# Substitutions in a nanobody designed against NusB

The target was the transcription antitermination protein NusB from Veillonella.

Target sequence: MKQNRNRRQARLYAFQSLYAKEFHNPEETVIMPEEESNSNGAMDVAYAEAIINGVTANQSILDELLQAHSPKRKIGQLGAVERNVLRLAAWELTVSPEAINPRIVINEAVQLAKDFGSDKGYKFINAVLDAIAKEKQVKKDSPAVAVENESEVKSDVKAR

Starting nanobody, numbered sequentially rather than by an antibody scheme: QVQLVESGGGMVQPGGSLRLSCAASGFTFSRAIMSWVRRAPGKGPEWVSSIFPFFGVALYADSVKGRFTISRDNAKNTLYLQMNSLKPEDTALYYCAKLKKGKPYEYDDWGQGTQVTVSS

Structure prediction before any mutation:
Amino acid sequence: MKQNRNRRQARLYAFQSLYAKEFHNPEETVIMPEEESNSNGAMDVAYAEAIINGVTANQSILDELLQAHSPKRKIGQLGAVERNVLRLAAWELTVSPEAINPRIVINEAVQLAKDFGSDKGYKFINAVLDAIAKEKQVKKDSPAVAVENESEVKSDVKAR
Amino acid sequence: QVQLVESGGGMVQPGGSLRLSCAASGFTFSRAIMSWVRRAPGKGPEWVSSIFPFFGVALYADSVKGRFTISRDNAKNTLYLQMNSLKPEDTALYYCAKLKKGKPYEYDDWGQGTQVTVSS
């Protein structure tokens, strides 16, 4: 994608915003100094907002998906960093209206986990997201559901 | 060895201002989430503010929002707290703290504290 640089910054901002909600003041506004953001390179603000809003609106569905691929560990028992990295990445892999290369999504998630999380949490994140990406690819390759029940249309066509 | 040394405290009248500083060493300051925590007389620790390492992302307790500003200078390994419109309720020992990686409100290290006293 030609905006990969801008989107790395958007993921970082969105992750920090989502992780910030783990502090006991969830109404805290994430404040970005406008000039510092520009000096660090242009961030795709619309994408950052899409992530934050999309994860927030779909948290229950995303957590169920993550739990299905984490049979030994409850999502609520994960570290806060790992939980929020997984939510962000799962949103990009499944709910996002844009098809994003899963390798990019997983690589960015692993980097966030290394930067903010426990020393070995990134391995768990990689395994969960790889499993989700595999499952999505299988469903993408199953187009048979699109054609069904054509017998009900027939009566109007007879009048041609 | 992680070291956090706070300074800038003192006595001030209500409505006054103070700027706290925290000199940090012994860790990669530029990648750490840093916090100010205070302890008022007869009370337990109270989180005041945190700042993330990127984009100036900052959070504030409701009791200080709009009056206090957290900032950092990664080149100088220094954390700041600008305190304006001070109230008697802000009287406390203020600590600079390094957030434990991956854990909100859990701290690896913190300093000795600097006293802020707001009284007429």
């Amino acid at each position: 994608m030609k905006q990969n640089r801008n989107r790395r910054q958007a993921r970082l901002y969105a992750f920090q915003s989502l992780y910030a909600k783990e502090f006991h003041n969830p109404e805290e506004t994430v404040i970005m100094p406008e000039e510092e953001s520009n000096s660090n390179g242009a961030m795709d603000v619309a994408y950052a907002e899409a992530i934050i809003n999309g994860v927030t609106a779909n948290q229950s569905i995303l957590d169920e998906l993550l739990q299905a691929h984490s049979p030994k560990r409850k999502i609520g028992q994960l570290g806060a960093v790992e939980r929020n990295v997984l939510r962000l990445a799962a949103w990009e892999l499944t709910v996002s209206p844009e098809a994003i290369n899963p390798r990019i999504v997983i690589n960015e998630a692993v980097q966030l986990a290394k930067d903010f999380g426990s020393d070995k949490g990134y391995k768990f994140i990689n395994a969960v997201l790889d499993a989700i990406a595999k499952e999505k690819q299988v469903k993408k390759d199953s187009p048979a559901v699109a054609v069904e029940n054509e017998s009900e249309v027939k009566s109007d066509v007879k009048a041609r | 060895q992680v070291q956090l040394v706070e300074s800038g405290g003192g006595m001030v009248q209500p409505g006054g201002s103070l700027r706290l500083s925290c000199a940090a060493s012994g860790f990669t300051f530029s990648r750490a989430i840093m916090s100010w925590v205070r302890r008022a007389p007869g009370k337990g620790p109270e989180w005041v503010s945190s700042i993330f390492p990127f984009f100036g992302v900052a959070l504030y307790a409701d009791s200080v929002k709009g009056r206090f500003t957290i900032s950092r200078d990664n080149a100088k390994n220094t954390l700041y707290l600008q305190m304006n419109s001070l109230k008697p309720e802000d009287t406390a020992l203020y600590y600079c703290a390094k957030l434990k990686k991956g854990k909100p409100y859990e701290y690896d290290d913190w300093g000795q504290g600097t006293q802020v006293t707001v009284s007429s």

All structures and binding effects were computed rather than measured, and may be mistaken.

## Phenylalanine 54 to methionine

The first design replaced Phe54 in the nanobody's CDR2, which lay against target Leu12, Gln16 and Phe116 and hydrogen-bonded to Gln16 through its backbone. With methionine, the nanobody was predicted to bind less readily than the starting template. No reliable placement was obtained, but a flexible chain may have filled this surface less well than a flat ring.

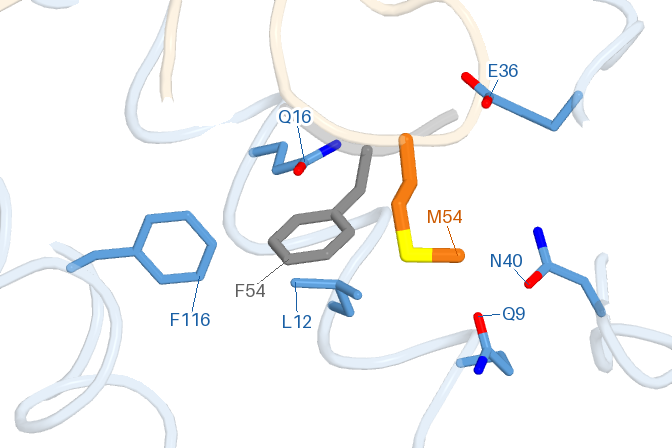
Phenylalanine 54 to methionine beside target Leu12, Gln16 and Phe116, with the old side chain gray, the new one orange and target residues blue. These views use one predicted model apiece and draw its polar contacts as dashes; the description keeps to bonds found in a majority of the models.

## Phenylalanine 55 to tyrosine and glycine 102 to serine

Phe55 contacted target Gln9, Leu12, Tyr13 and Met32, while Gly102 in CDR3 shared a backbone hydrogen bond with target Phe116. The modelling suggested that these substitutions weakened binding. Each added a hydroxyl, which is costly to bury without a partner, but the complex was too uncertain to implicate either.

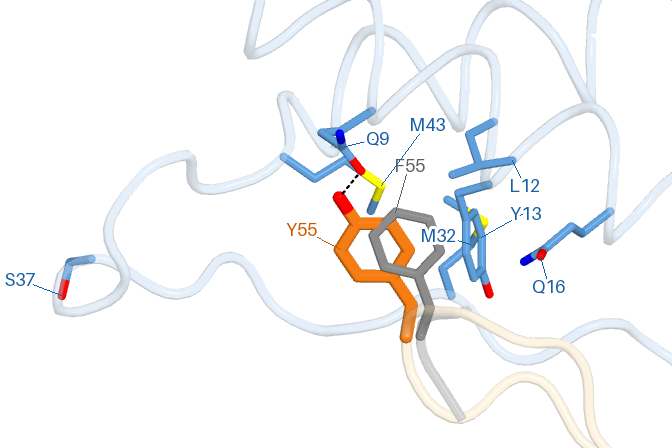
Phenylalanine 55 to tyrosine near target Gln9, Leu12, Tyr13 and Met32.

## Phenylalanine 52 to tyrosine and phenylalanine 55 to methionine

Phe52 rested on target Gln16, Tyr19, Ala20 and Phe23, further along the helix that Phe55 touched. The predicted effect of replacing both was negative. The new contacts could not be assigned, although the result was consistent with a preference for nonpolar rings here.

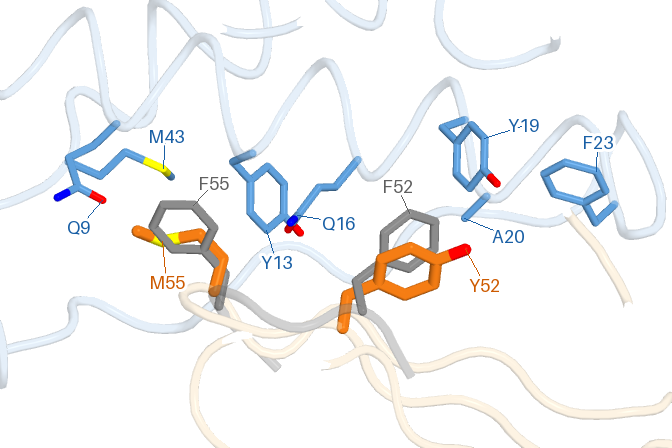
Phenylalanine 52 to tyrosine and phenylalanine 55 to methionine, with target Tyr13, Gln16, Tyr19 and Phe23.

## Glycine 56 to lysine and proline 104 to methionine

Gly56 only grazed target Glu36, whereas Pro104 in CDR3 sat against target Tyr19, Phe23 and Ala80. The doubly substituted nanobody was predicted to bind far more readily and became the template.

Lys56 merely brushed target Pro33. Met104 met target Glu22, Phe23 and Ala80, while the binder's Tyr105 stopped packing against target His24. Methionine's reach and freer backbone offered a plausible explanation, but neither substitution was tested alone.

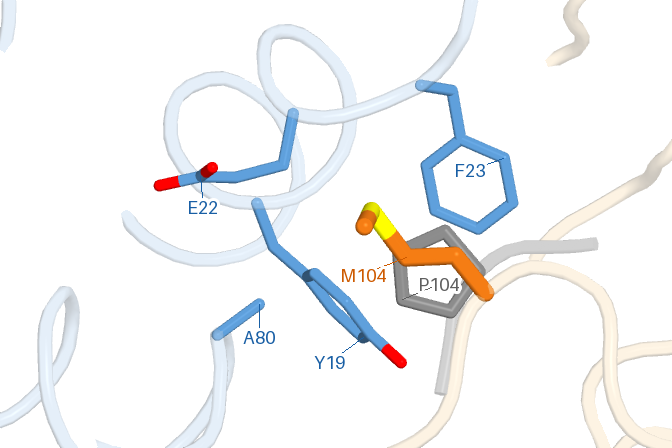
Proline 104 to methionine among target Tyr19, Glu22, Phe23 and Ala80.

## Tyrosine 105 to valine

Tyr105 leaned on target Phe23 and hydrogen-bonded to the backbone of His24. The calculations indicated that valine greatly weakened binding. Val105 touched target His24 but kept neither original interaction, and a new contact between binder Phe55 and target Pro33 did not compensate. A short aliphatic side chain probably could not stand in for a ring bearing a polar tip.

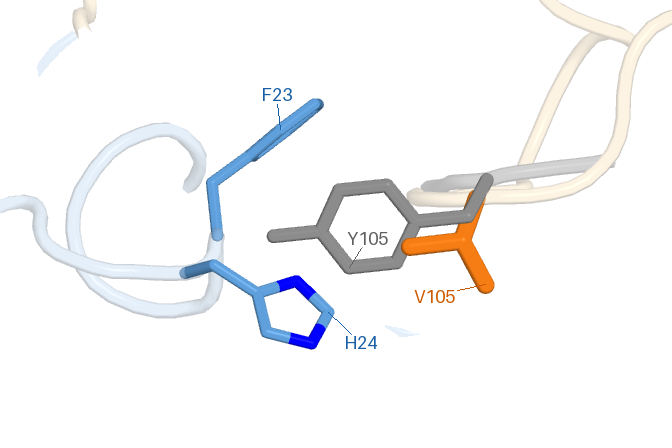
Tyrosine 105 to valine beside target Phe23 and His24.

## Phenylalanine 55 to methionine and tyrosine 105 to leucine

In this template, Phe55 contacted target Gln9, Leu12, Tyr13, Met32 and Met43, and Tyr105 engaged target Phe23 and His24. The computed effect of the pair on binding was strongly negative. No dependable arrangement emerged, possibly because aromatic contacts were removed from two loops at once.

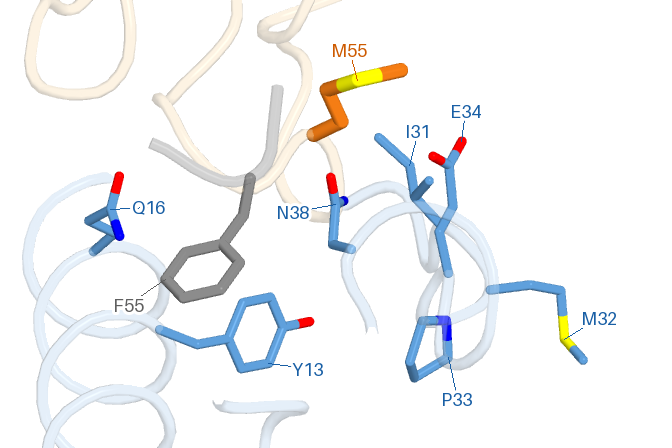
Phenylalanine 55 to methionine near target Tyr13, Gln16, Met32 and Pro33.

## Lysine 56 to glycine and valine 57 to isoleucine

Lys56 scarcely reached target Pro33, and Val57 touched target Val30. With glycine and isoleucine, the nanobody was expected to bind more readily, and both were carried forward.

Gly56 made no lasting contact, while Ile57 spanned target Tyr13, Gln16 and Val30, suggesting that its extra carbon filled available space. The backbone hydrogen bond to target Gln16 passed from binder Phe54 to Pro53, and Phe54 ceased to pack against that glutamine. Lys56 appeared dispensable, which pointed indirectly to Met104 as the source of the earlier gain.

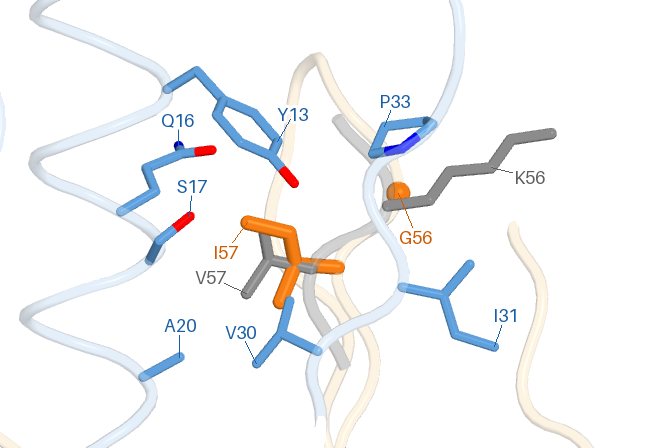
Lysine 56 to glycine and valine 57 to isoleucine, with target Tyr13, Gln16, Val30 and Pro33.

## Proline 53 to leucine and glycine 102 to tyrosine

Pro53 and Gly102 made backbone hydrogen bonds to target Gln16 and Phe116, respectively. The prediction was that replacing them weakened binding severely. The design could not be positioned reliably. Proline restricts a backbone and glycine permits unusual turns, so either replacement may have distorted its loop.

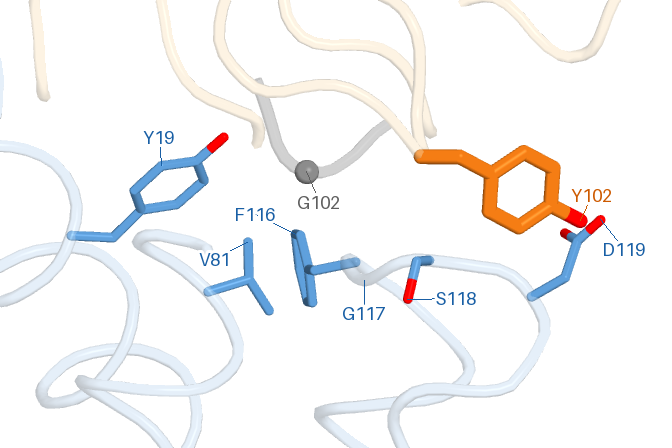
Glycine 102 to tyrosine, laid onto the template's pose, near target Tyr19, Val81 and Phe116.

## Phenylalanine 52 to leucine and tyrosine 105 to arginine

Both original rings touched target Phe23, and Phe52 also covered target Gln16, Tyr19 and Ala20. The modelled effect on binding was sharply negative. Leu52 retained only target Gln16, and Arg105 hardly reached Phe23. The loss probably reflected reduced coverage of this largely hydrophobic helix face, though the two contributions could not be separated.

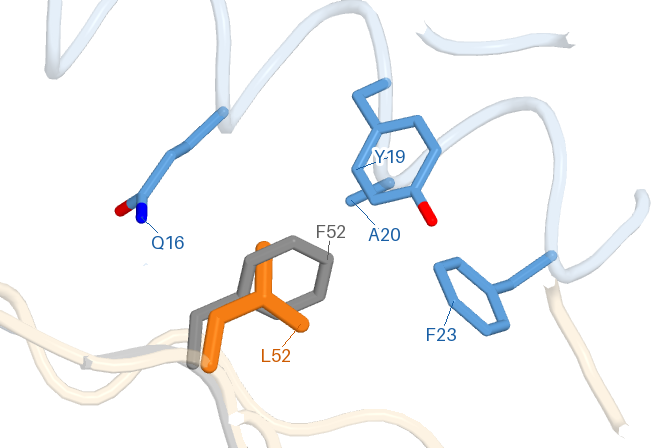
Phenylalanine 52 to leucine beside target Gln16, Tyr19, Ala20 and Phe23.

## Glycine 102 to alanine and tyrosine 105 to phenylalanine

Gly102 and Tyr105 hydrogen-bonded to the target backbone at Phe116 and His24, respectively. After both substitutions, the nanobody was predicted to bind less readily. Ala102 kept its bond and added contacts with target Gly117 and Ser118, while Phe105 stayed on target Phe23 without bonding to His24. The missing hydroxyl was a plausible cause, although a cost from alanine could not be excluded.

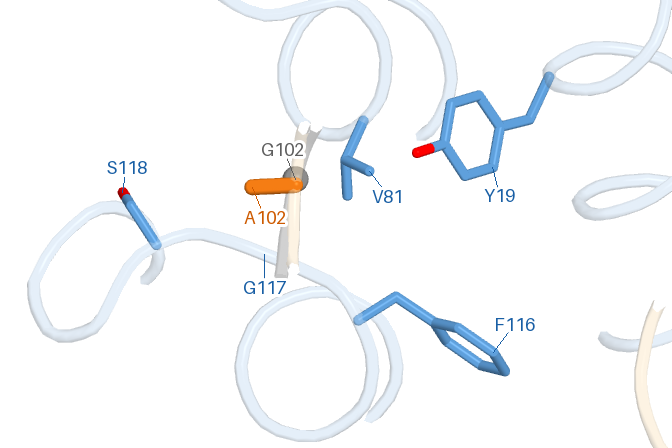
Glycine 102 to alanine near target Phe116, Gly117 and Ser118.

## Arginine 31 to lysine and methionine 104 to proline

Arg31 in CDR1 formed a salt bridge with target Asp115, and Met104 contacted target Glu22, Phe23 and Ala80. The models suggested that this pair weakened binding substantially.

Lys31 held no stable contact despite its conserved charge, and Pro104 did not reach target Glu22. Binder Ile57 also lost target Val30, and binder Lys103 lost its backbone hydrogen bond to target Tyr19. Shorter reach at either substituted position may have been responsible.

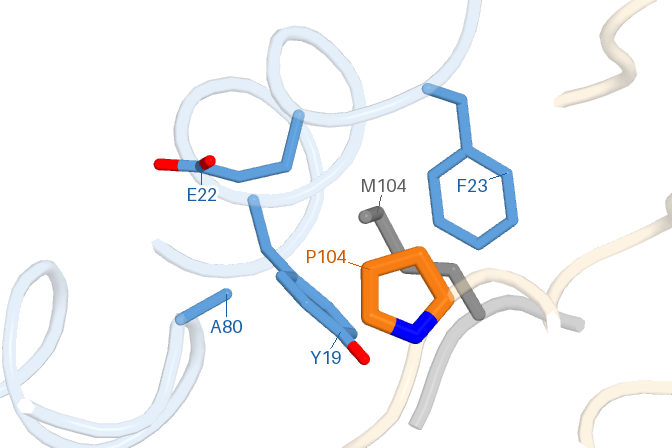
Methionine 104 to proline among target Tyr19, Glu22, Phe23 and Ala80.

## Isoleucine 33 to serine and glycine 102 to leucine

Ile33 in CDR1 lay against target Tyr19, and Gly102 bonded to the backbone of target Phe116. The expected effect on binding was markedly negative. With no trustworthy geometry, lost hydrophobic contact at position 33 and crowding at position 102 both remained conjectures.

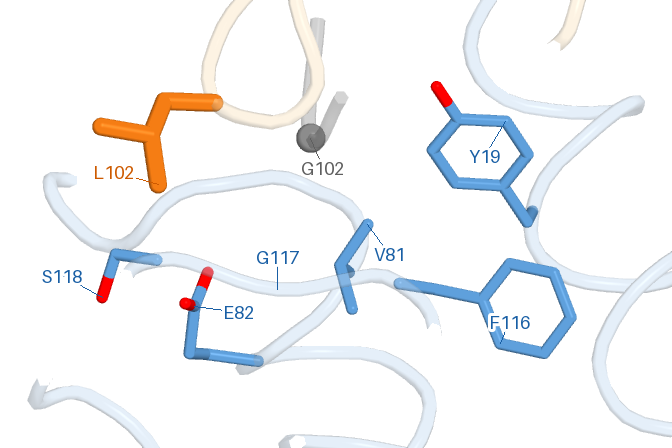
Glycine 102 to leucine near target Tyr19, Val81 and Phe116.

## Phenylalanine 54 to aspartate and methionine 104 to tryptophan

Phe54 touched target Leu12 in this template, and Met104 touched target Glu22, Phe23 and Ala80. The resulting nanobody was computed to bind less readily.

Asp54 hydrogen-bonded to target Gln16, and Trp104 added target Tyr19. Elsewhere in the binder, Phe52 left target Phe23, Pro53 exchanged its bond to target Gln16 for contact with Phe116, and Tyr105 shifted its bond from target His24 to Phe23. A charge near leucine, or displacement by the bulky indole, may have outweighed the additions.

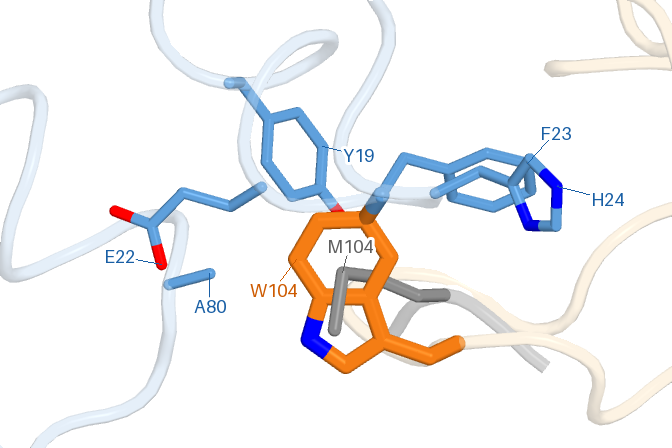
Methionine 104 to tryptophan among target Tyr19, Glu22, Phe23 and Ala80.

## Isoleucine 33 to leucine and leucine 99 to glutamate

Ile33 contacted target Tyr19, while Leu99 in CDR3 skimmed target Tyr19 and Phe23. The calculations suggested that these substitutions weakened binding.

Both positions kept similar contacts. Binder Phe55 and Met104 gained target Gln9 and Tyr19, respectively, while binder Ile57 lost target Val30 and binder Lys103 lost its bond to target Tyr19. These exchanges gave no clear explanation, though a carboxylate near aromatic rings may have been unfavorable.

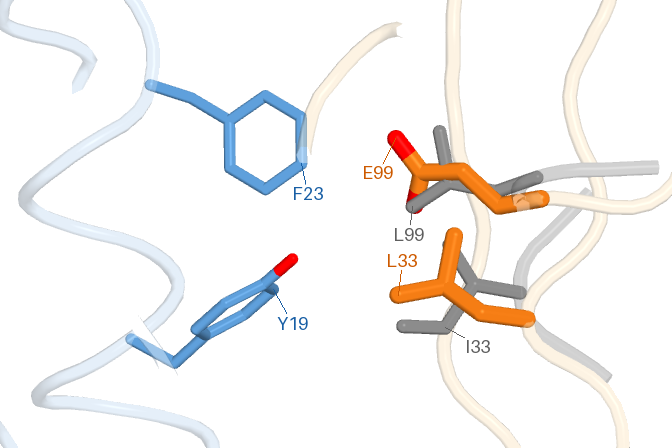
Isoleucine 33 to leucine and leucine 99 to glutamate, with target Tyr19 and Phe23.

## Lysine 101 to tyrosine

Lys101 in CDR3 touched target Phe116 and hydrogen-bonded to the backbone of target Lys114. The predicted effect of tyrosine on binding was positive, and this design became the template.

Tyr101 settled against target Val81, Glu82, Phe116, Gly117 and Ser118, hydrogen-bonding to Glu82 and Ser118. A ring with a hydroxyl probably suited this mixed nonpolar and polar surface. Binder Ser50 and Pro53 gained target Phe23 and Phe116, respectively, the bond to target Gln16 returned from Pro53 to Phe54, and binder Gly102 lost its bond to target Phe116.

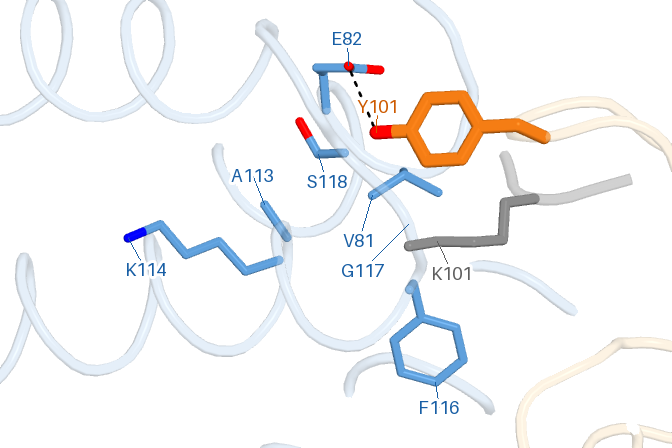
Lysine 101 to tyrosine among target Val81, Glu82, Phe116 and Ser118.

## Proline 53 to glutamine and tyrosine 105 to valine

Pro53 rested on target Phe116, while Tyr105 touched target Phe23 and hydrogen-bonded to His24. With both replaced, the nanobody was predicted to bind much less readily.

Gln53 kept target Phe116 and gained a backbone bond to Gln16, and binder Arg31 added one to the backbone of target Asp115. However, Val105 made no persistent contact, binder Trp47 and Ser50 lost target Phe23, and binder Phe54 stopped packing against target Gln16. Valine was the likelier cause, given its earlier effect alone.

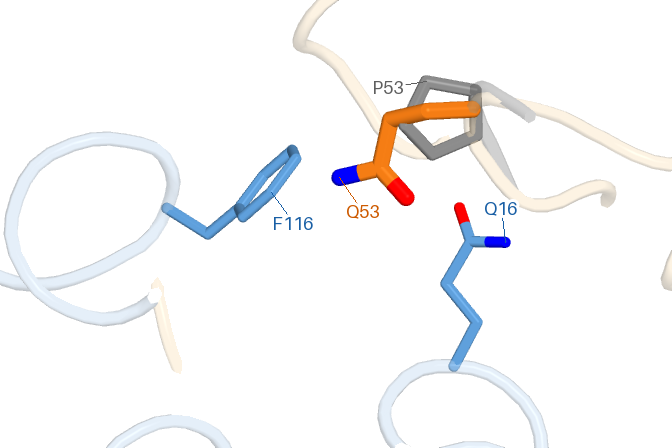
Proline 53 to glutamine beside target Gln16 and Phe116.

## Isoleucine 33 to valine

Ile33 still lay against target Tyr19. The modelling indicated that shortening it to valine greatly weakened binding. Val33 no longer held the target, binder Met104 also lost Tyr19, binder Phe55 lost target Met43, and binder Tyr101 lost its bond to target Ser118. Isoleucine's additional carbon may therefore have helped to seat the other loops as well.

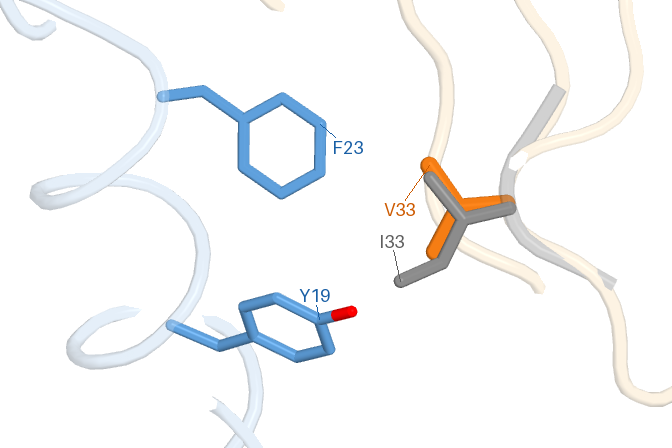
Isoleucine 33 to valine beside target Tyr19 and Phe23.

## The resulting design and the target's preferences

The best design combined valine 57 to isoleucine, lysine 101 to tyrosine and proline 104 to methionine. Its interface was modelled with confidence, and its predicted binding was far better than that of the starting nanobody.

Final sequence: QVQLVESGGGMVQPGGSLRLSCAASGFTFSRAIMSWVRRAPGKGPEWVSSIFPFFGIALYADSVKGRFTISRDNAKNTLYLQMNSLKPEDTALYYCAKLKYGKMYEYDDWGQGTQVTVSS

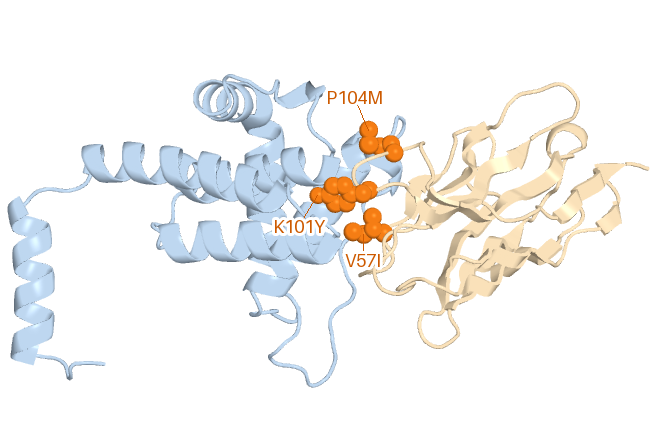
The final complex, with the target pale blue, the binder pale orange and side chains differing from the start shown as orange spheres.

The predictions favored hydrophobic coverage of the target from Gln9 to Phe23, supplied by binder Phe52, Phe54, Phe55, Ile57 and Met104, with Ile33 long enough to reach target Tyr19. They favored tyrosine where packing and hydrogen bonding coincided, at position 101 beside target Glu82 and Ser118 and at position 105 beside target Phe23 and His24. The best design also retained Pro53, Gly102 and salt bridges from Arg31 and Lys65 to target Asp115 and Glu28, although Lys65 was never varied.

Single substitutions argued most directly against shortening Ile33 or removing the rings at positions 54 and 105. Less certainly, paired substitutions argued against replacing Arg31, Phe52, Pro53 or Phe55, adding a side chain at position 102, or introducing acidic residues at positions 54 and 99.